Fitting a minibinder to a Bacillales biofilm regulator

How does a small protein grip a surface where greasy side chains lie scattered among amides and charges? Covering a hydrophobic group is usually favorable, but covering its polar neighbor strips away water that something must replace. This is the problem posed by a largely helical site on our target, the master regulator for biofilm formation from Bacillales. All structures and binding outcomes here are computed, not measured.

Target sequence: MVTDQQVIAKARELADVLAQTPEVARFKEAEAKVNGSDRVQTLIKRIKFLQKEAVNCKHYGKTEALAKVEQKIDKAMEELDSIPVVQAFQETQVEVNDLLQYVTVTLANSVTDRIIESTDGDVLAGKTGSGMAAEQARGGCGY

Starting binder: SPFSPFSEAFFAAVALNAAEALELDALVRSGKISPEEGERRQKEFRDKQFKEAQRAQIAMSDD

In silico complex, binder last:
């Protein structure tokens, strides 16, 4: 029988492998370039200042002023998104996300498949609302 | 750094994207939507979550 400690150890091994992927390496490199860009850092500080103004506008019920500040934030965020080093970083965020998402979906489906195979597709009594045991139609996963 | 890869806002977005992917995968496997429609919806959802995460990361950053 596998212990909880053994399960957690495997999860940590997986995290170590994920941290060594090209996706994470590219993400770290792109983050360093963003952090080293004076233009990006100046724009981030401006957005943060505007966000604090928006919080104050909300607190004091200044609806018209809030709308104007939110428009300035939207424009500054668009300017940020136009900067090539930011665009490169955002691409690496998508790559890391897609990797982690794939790992999560694969893990969930794989565990579900093993449970259904071991129980010959039985639905576990008393676990209503559980997506793993109550879903016989997912036992073979069409992927 | 407001662009930390493992900030709370980034992890929250990844978690939401993974949850949506599981839901869309179930719809595709049941035949309720095509694989192409599932992929389209996932991309749209992901792009929205990243925009919100970027805004939140900036708000939580230290000056």
């Amino acid at each position: 029988m596998v212990t909880d400690q053994q399960v957690i150890a495997k999860a940590r091994e997986l995290a170590d492998v994920l941290a060594q992927t090209p996706e994470v390496a590219r993400f770290k490199e792109a983050e360093a370039k963003v952090n080293g860009s004076d233009r990006v850092q100046t724009l981030i500080k401006r957005i943060k200042f505007l966000q604090k103004e928006a919080v104050n506008c909300k607190h004091y019920g200044k609806t018209e002023a809030l709308a104007k500040v939110e428009q300035k934030i939207d424009k500054a965020m668009e300017e940020l998104d136009s900067i090539p080093v930011v665009q490169a970083f955002q691409e690496t965020q998508v790559e890391v996300n897609d990797l982690l998402q794939y790992v999560t979906v694969t893990l969930a489906n794989s565990v579900t498949d093993r449970i259904i195979e071991s129980t010959d597709g039985d639905v576990l009594a008393g676990k209503t609302g559980s997506g793993m045991a109550a879903e016989q139609a997912r036992g073979g996963c069409g992927y | 750094s407001p662009f930390s890869p493992f900030s709370e806002a980034f992890f929250a977005a990844v978690a939401l994207n993974a949850a949506e992917a599981l839901e869309l995968d179930a719809l595709v496997r049941s035949g309720k939507i095509s694989p192409e429609e599932g992929e389209r919806r996932q991309k749209e959802f992901r792009d929205k979550q990243f925009k919100e995460a970027q805004r939140a990361q900036i708000a939580m950053s230290d000056d």

The binder has 63 residues and two helices. The first runs along target Q93 to V105, while the second reaches from target Q101 past M77 to I44 and K48. Residues belong to the binder unless introduced as the target's. Each round makes substitutions in the incumbent, the best design so far, and they are carried forward only if the variant replaces it.

Round 1. What consequence does A26G/F50Y/R55E have for binding?

Prediction: Binding becomes much weaker. R55 forms salt bridges with target E70 and D74, and glutamate loses them while bringing a like charge to that acidic patch. Y50 stays against target V94 and N97 but gives up Q93. Position 26 has no steady contact either way, though glycine may loosen its helix. Any of these could contribute.

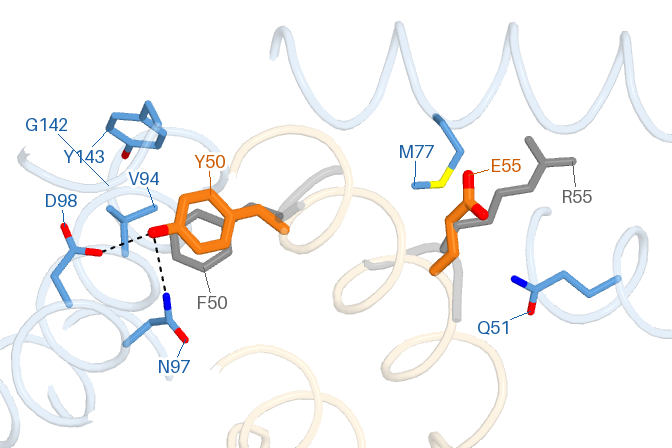
F50Y and R55E near target Q51, M77, V94 and N97, with old side chains gray, new ones orange and target residues blue. The close-ups each come from a single predicted structure, whose polar contacts are dashed; the text follows the consensus of the predictions, so the two can differ.

Round 2. Does the Q42N/F50Y variant gain or lose affinity?

Prediction: It loses a great deal. Q42 hydrogen-bonds to target Q101, which the shorter asparagine hardly reaches. Y50 again loses target Q93, and R46 again comes away from target V94, suggesting that the added hydroxyl disturbs this neighborhood.

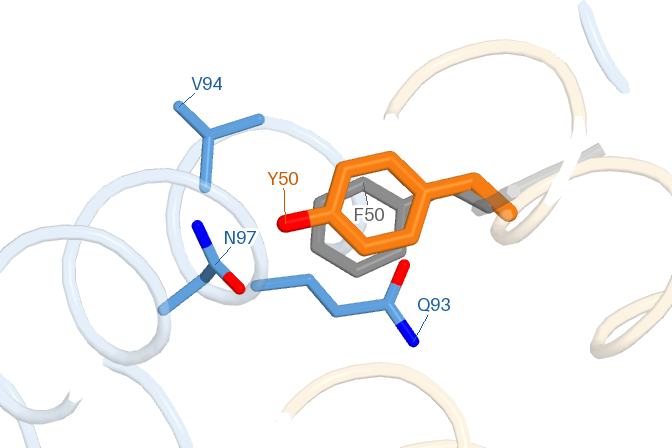
F50Y beside target Q93, V94 and N97.

Round 3. What is the verdict on Q42N/R46F: tighter, looser or the same?

Prediction: Looser. This time N42 keeps the hydrogen bond to target Q101. F46 lies against target V94 and N97 but cannot replace arginine's salt bridge to target D98, and F50 loses its own hold on target V94 and N97. The rings may be competing for one surface.

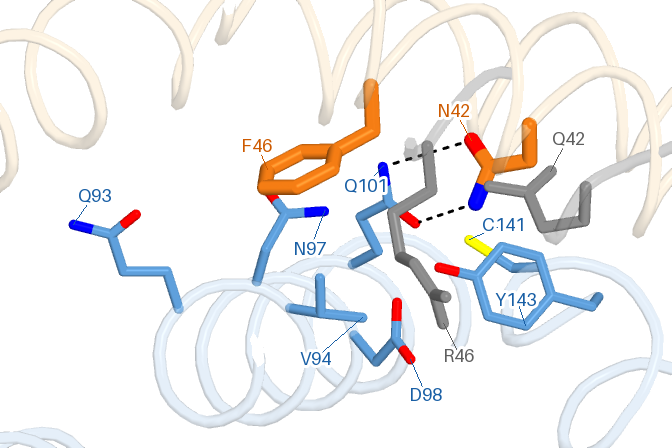
R46F and Q42N among target V94, N97, D98, Q101 and Y143.

Round 4. Is V14H/I58L positive, negative or null for affinity?

Prediction: Negative, most likely. H14 retains valine's contact with target L100 and adds a hydrogen bond to target N97. L58 stays on target I44 and I47 but trades K48 for M77, while nearby R55 and S61 lose backbone hydrogen bonds to the target. Those losses may outweigh the new bond.

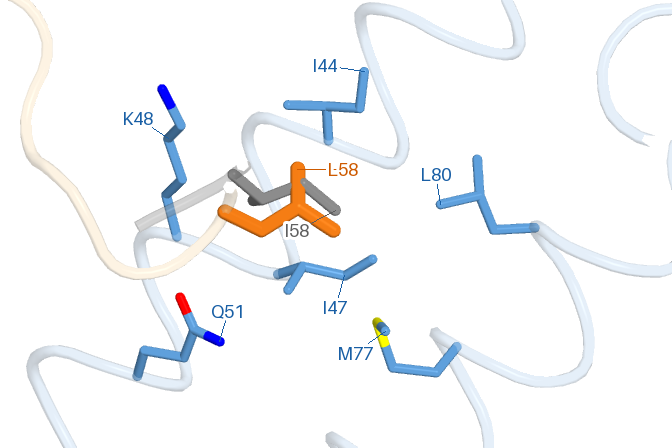
I58L among target I44, I47, K48 and M77.

Round 5. What does E44K/F50L do to binding?

Prediction: Binding becomes stronger, and this variant becomes the incumbent. Leucine keeps phenylalanine's contacts with target V94 and N97 while releasing Q93, so a smaller hydrophobic group may fit more comfortably. Position 44 makes no steady contact before or after, but its charge reversal could matter at a distance.

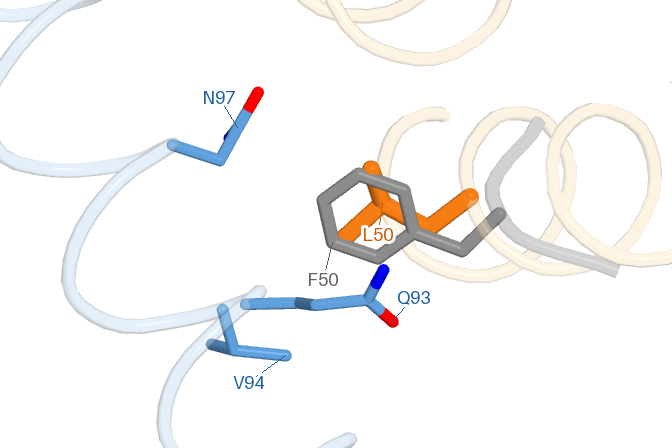
F50L beside target Q93, V94 and N97.

Round 6. Does K43R/S61M gain or lose affinity?

Prediction: Neither; affinity is about unchanged. M61 preserves the backbone hydrogen bond to target K48 and exchanges serine's additional hydrogen bond for packing against target I44 and K48, perhaps an even trade. Neither residue at 43 engages the target steadily. The incumbent stays.

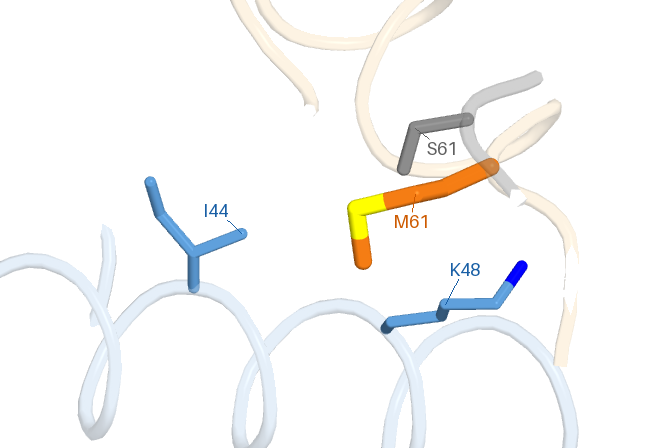
S61M beside target I44 and K48.

Round 7. Is binding tighter, looser or the same with N17K/Q57N/I58D?

Prediction: Far looser. The variant cannot be placed reliably on the target, so only the old contacts offer clues. N17 hydrogen-bonds to target N97, Q57 grazes target Q93, and I58 nestles among target I44, I47 and K48. Burying aspartate in that greasy patch is probably costly, and lysine may be a poor replacement for the short amide.

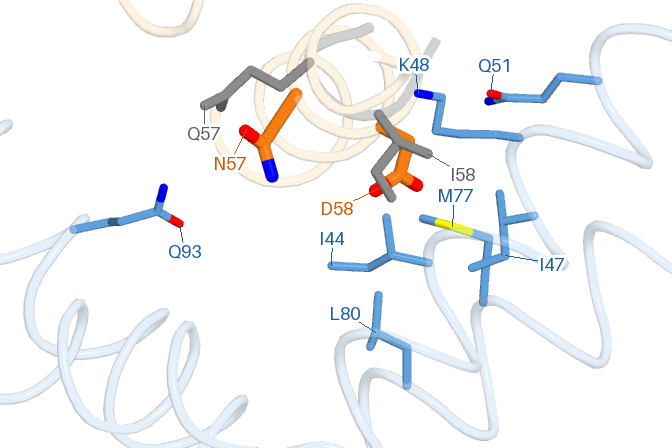
I58D and Q57N, with the variant laid onto the incumbent's pose, near target I44, I47, K48 and Q93.

Round 8. How would you rate S1D/D25E/L50K: positive, negative or null?

Prediction: Strongly negative, most likely. K50 leaves leucine's place on target V94 and N97 for target Q90, and R46 loses the same patch. D1 drops serine's hydrogen bond to target N35. The longer E25 gains one to target N109, which apparently cannot compensate.

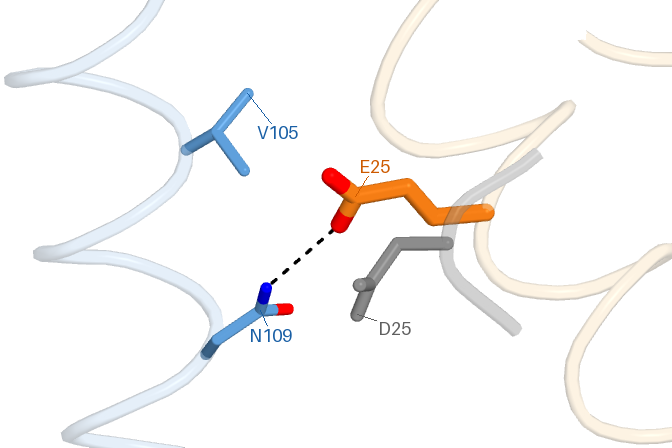
D25E beside target V105 and N109.

Round 9. How does L50Y/K51F affect binding?

Prediction: Binding becomes much weaker. Y50 hydrogen-bonds to target N97 but leaves V94, and F51 exchanges a salt bridge with target D81 for contact with target M77. Every variant with Y50 so far has also pulled R46 off target V94, which casts suspicion on tyrosine, although it is never tested alone.

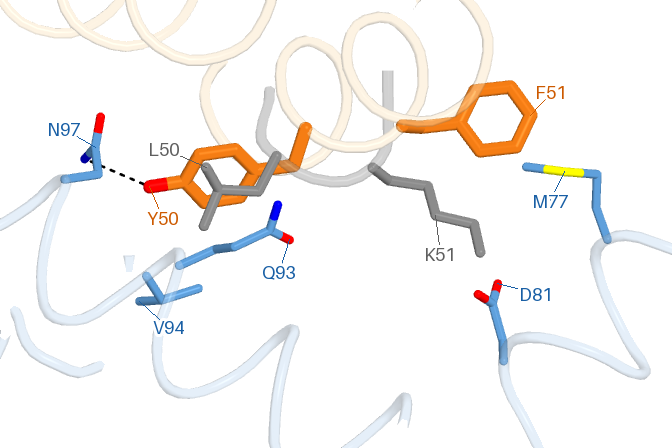
L50Y and K51F near target M77, D81, V94 and N97.

Round 10. Does N17D/L22I/S30I gain or lose affinity?

Prediction: It loses heavily. L22 touches target V105 and A108, whereas isoleucine, branched nearer the backbone, reaches only V105. D17 keeps the hydrogen bond to target N97, but may pay a price for bringing charge into the interface. Position 30 has no lasting contact in either form.

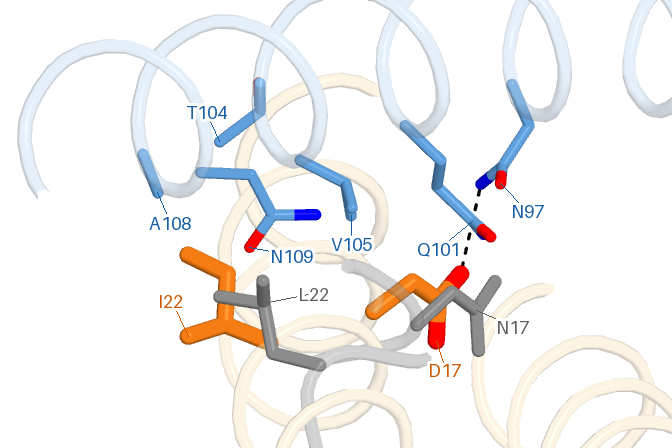
L22I and N17D along target N97, Q101, V105 and A108.

Round 11. What is your verdict on F10L/A59V: tighter, looser or the same?

Prediction: Looser. L10 keeps target V96 and adds F27, so its contacts show no obvious defect. V59 rests against target Q51, but the backbone hydrogen bonds from positions 55 and 59 to that residue disappear, as does the salt bridge from D63 to target K52. Valine may crowd the end of the helix.

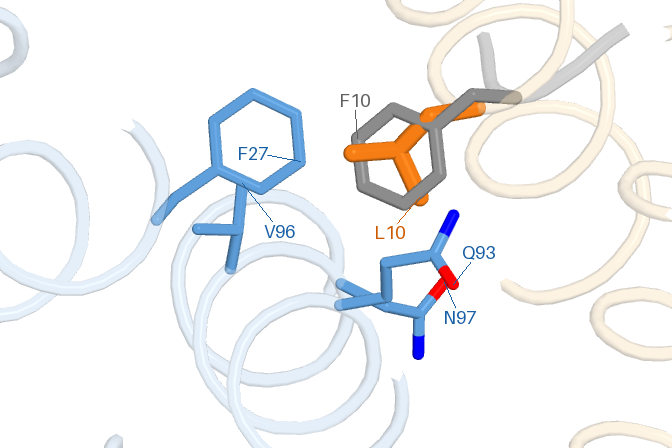
F10L among target F27, Q93 and V96.

Round 12. What consequence does P5S/D25N have for binding?

Prediction: Binding becomes stronger, giving a new incumbent. Where D25 only brushes target N109, N25 hydrogen-bonds to it and lies against target V105. Nearby, L22 gains target T104 and R29 gains target N109, so a neutral amide may let this stretch settle closer. S5 has less contact with target F27 than proline does, while F10 now reaches it. Either substitution could be responsible.

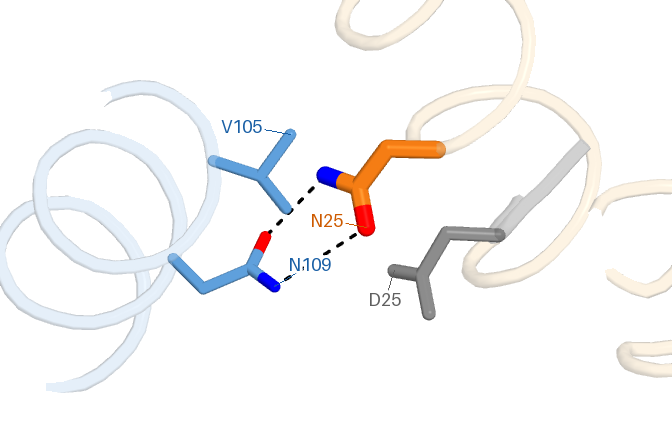
D25N beside target V105 and N109.

Round 13. Is affinity gained or lost with A19P/K43R/D62P?

Prediction: It is lost. Positions 19 and 43 make no steady contact, and 62 only skims target K48, before and after. Yet the binder shifts, losing packing between N17 and target N97 and between Q42 and target Q101. A plausible cause is P19, since proline interrupts a helix's backbone hydrogen bonding.

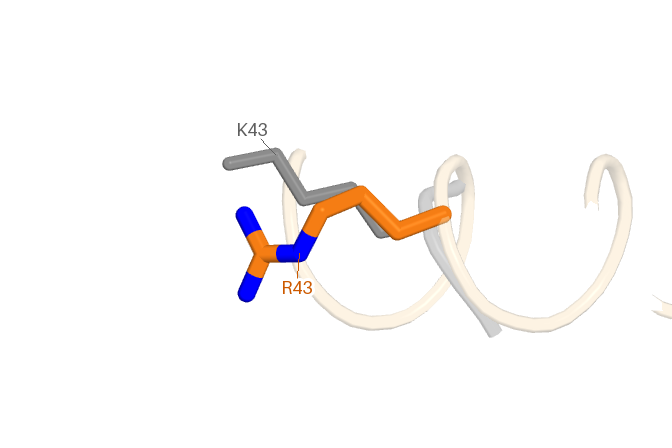
K43R, with no target residue close enough to draw.

Round 14. On the present incumbent, does K43R/S61M make binding tighter, looser or the same?

Prediction: About the same. Methionine again reaches target I44 and preserves the backbone bond to target K48, while R43 finds no steady partner. Extra packing from the tail seems to be worth little, and the pair is not kept.

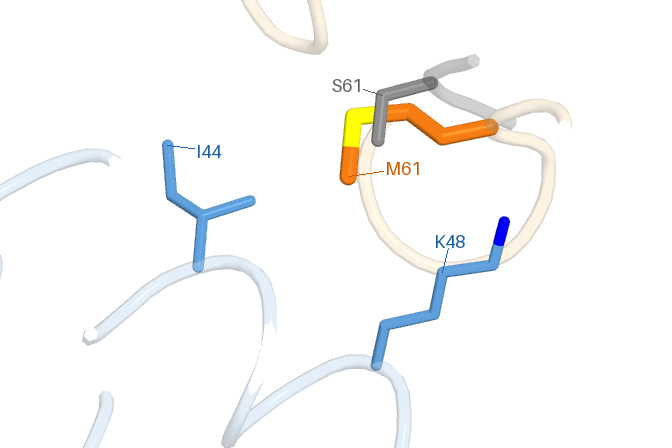
S61M with target I44 and K48.

Round 15. Does R29I/K51P/I58F rate as positive, negative or null?

Prediction: Negative, most likely. I29 forfeits arginine's salt bridge to target D113. The bulkier F58 keeps target I44 but moves from I47, K48 and M77 to L80, V86 and F89, and the binder shifts. Position 51 has no steady contact in either model, but proline may distort the second helix, so the blame cannot be assigned.

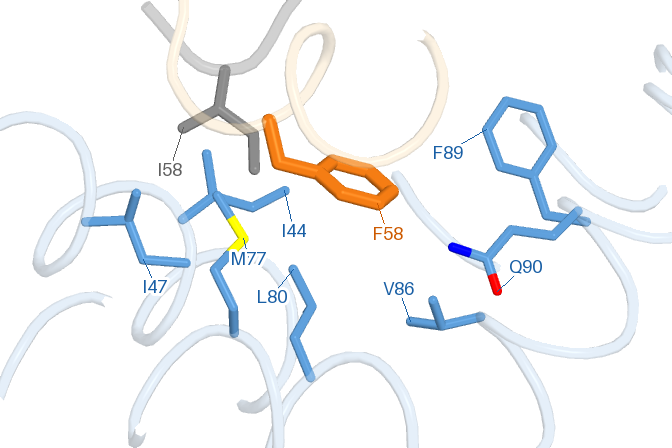
I58F among target I44, I47, L80, V86 and F89.

Round 16. What happens to binding with V14A/L22A/D63Q?

Prediction: It becomes much weaker. V14 covers target N97 and L100, and L22 covers target T104 and V105; alanines scarcely reach either patch. Q63 replaces salt bridges to target K48 and K52 with a hydrogen bond to target Q41. Lost packing and lost charge pairing probably add up.

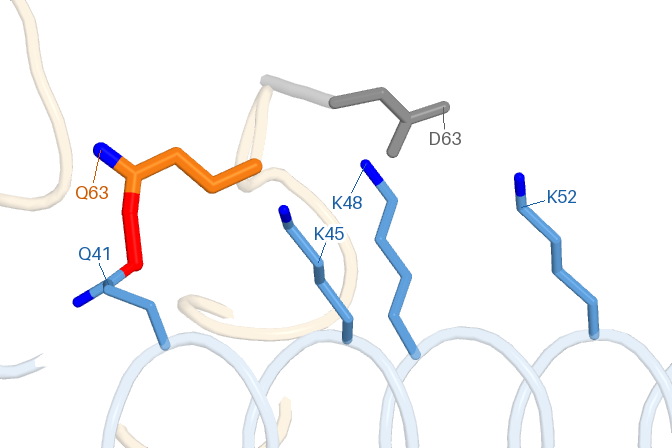
D63Q near target Q41, K48 and K52.

Round 17. Does the A21L/L22I variant gain or lose affinity?

Prediction: It loses a great deal. L21 adds target V105 to alanine's contact with Q101, but I22 all but leaves the surface that leucine covers. N25 loses target V105 and N109, and R29 no longer lies against the latter. Bulk at 21 may prop the helix away, and isoleucine may again be a poor shape for 22.

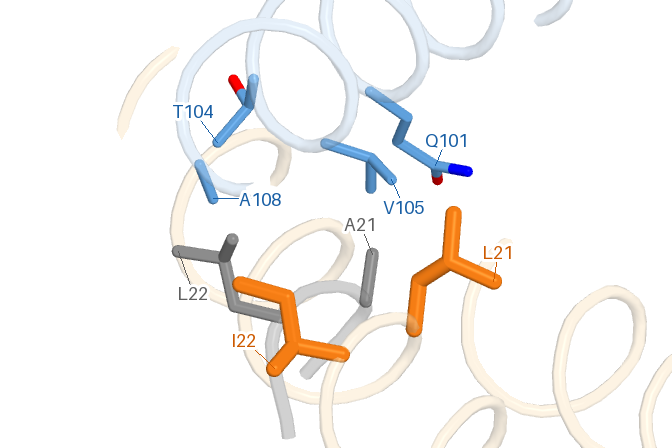
A21L and L22I along target Q101, T104, V105 and A108.

Round 18. Tighter, looser or the same with F6L/K43R?

Prediction: About the same, so the incumbent stays. L6 meets target F89, where F6 has no steady partner, and R55 regains its salt bridge to target E70. Position 43 remains unengaged. The contacts do not explain why these additions bring no benefit.

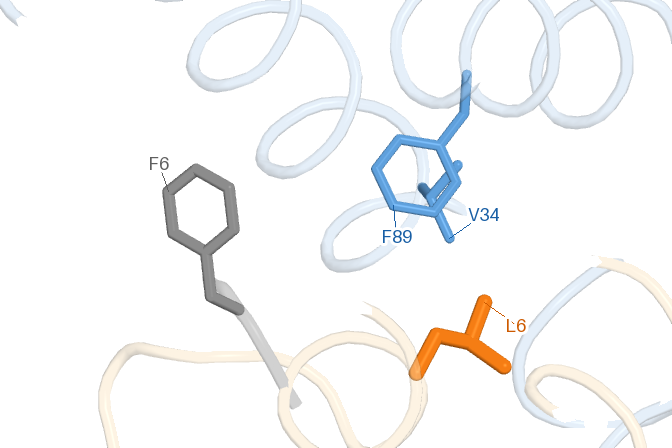
F6L near target V34 and F89, with the old binder laid onto the new pose.

Round 19. Is A18I/K43R/D62P positive, negative or null for affinity?

Prediction: Positive, most likely, and all three substitutions are kept. A18 only grazes target Q101 and T104, whereas isoleucine fits against both and against target L100. R43 and P62 add no contacts, and Q54 loses a hydrogen bond to target Q90. Filling the space at 18 is the likeliest explanation, though it is not tested alone. Because K43R/D62P is tolerated here, suspicion also grows that A19P caused the setback in round 13.

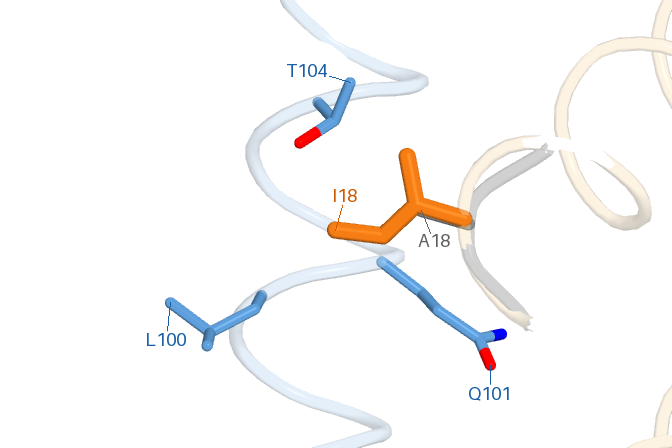
A18I beside target L100, Q101 and T104.

This variant is the best overall. It carries P5S/A18I/D25N/K43R/E44K/F50L/D62P and is predicted to bind far better than the starting design.

Final binder: SPFSSFSEAFFAAVALNIAEALELNALVRSGKISPEEGERRQRKFRDKQLKEAQRAQIAMSPD

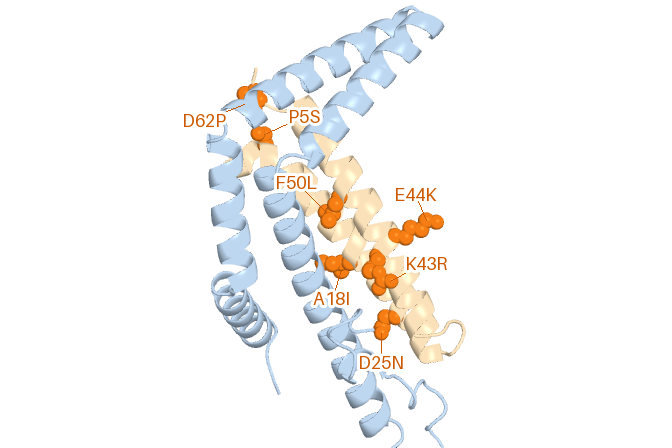
The whole final complex, with the target pale blue, the binder pale orange and side chains that differ from the start as orange spheres.

What, then, does this target want? Since substitutions always come in groups, the lessons for single positions are inferences. On the first helix, the predictions favor a hydrophobic ridge of F10, V14, I18 and L22 along target V96, L100, T104 and V105, with a small alanine at 21. Beside that ridge they favor neutral amides at 17 and 25, bonding to target N97 and N109, and arginine at 29 for target D113.

On the second helix, they favor glutamine at 42 for target Q101, leucine at 50 against target V94, and isoleucine at 58 against target I44 and I47. Complementary charges surround these contacts: R46, K51 and R55 meet target D98, D81 and D74, and the tail's D63 meets target K48 and K52. Positions 6, 43 and 61 appear tolerant of the changes tried.

The predictions disfavor variants with tyrosine or lysine at 50, charge at 17, a replacement for isoleucine at 58, alanine or isoleucine at 22, acid at 55, or proline in the middle of a helix. They favor side chains that fill the available space while leaving their neighbors' packing and polar partners largely in place.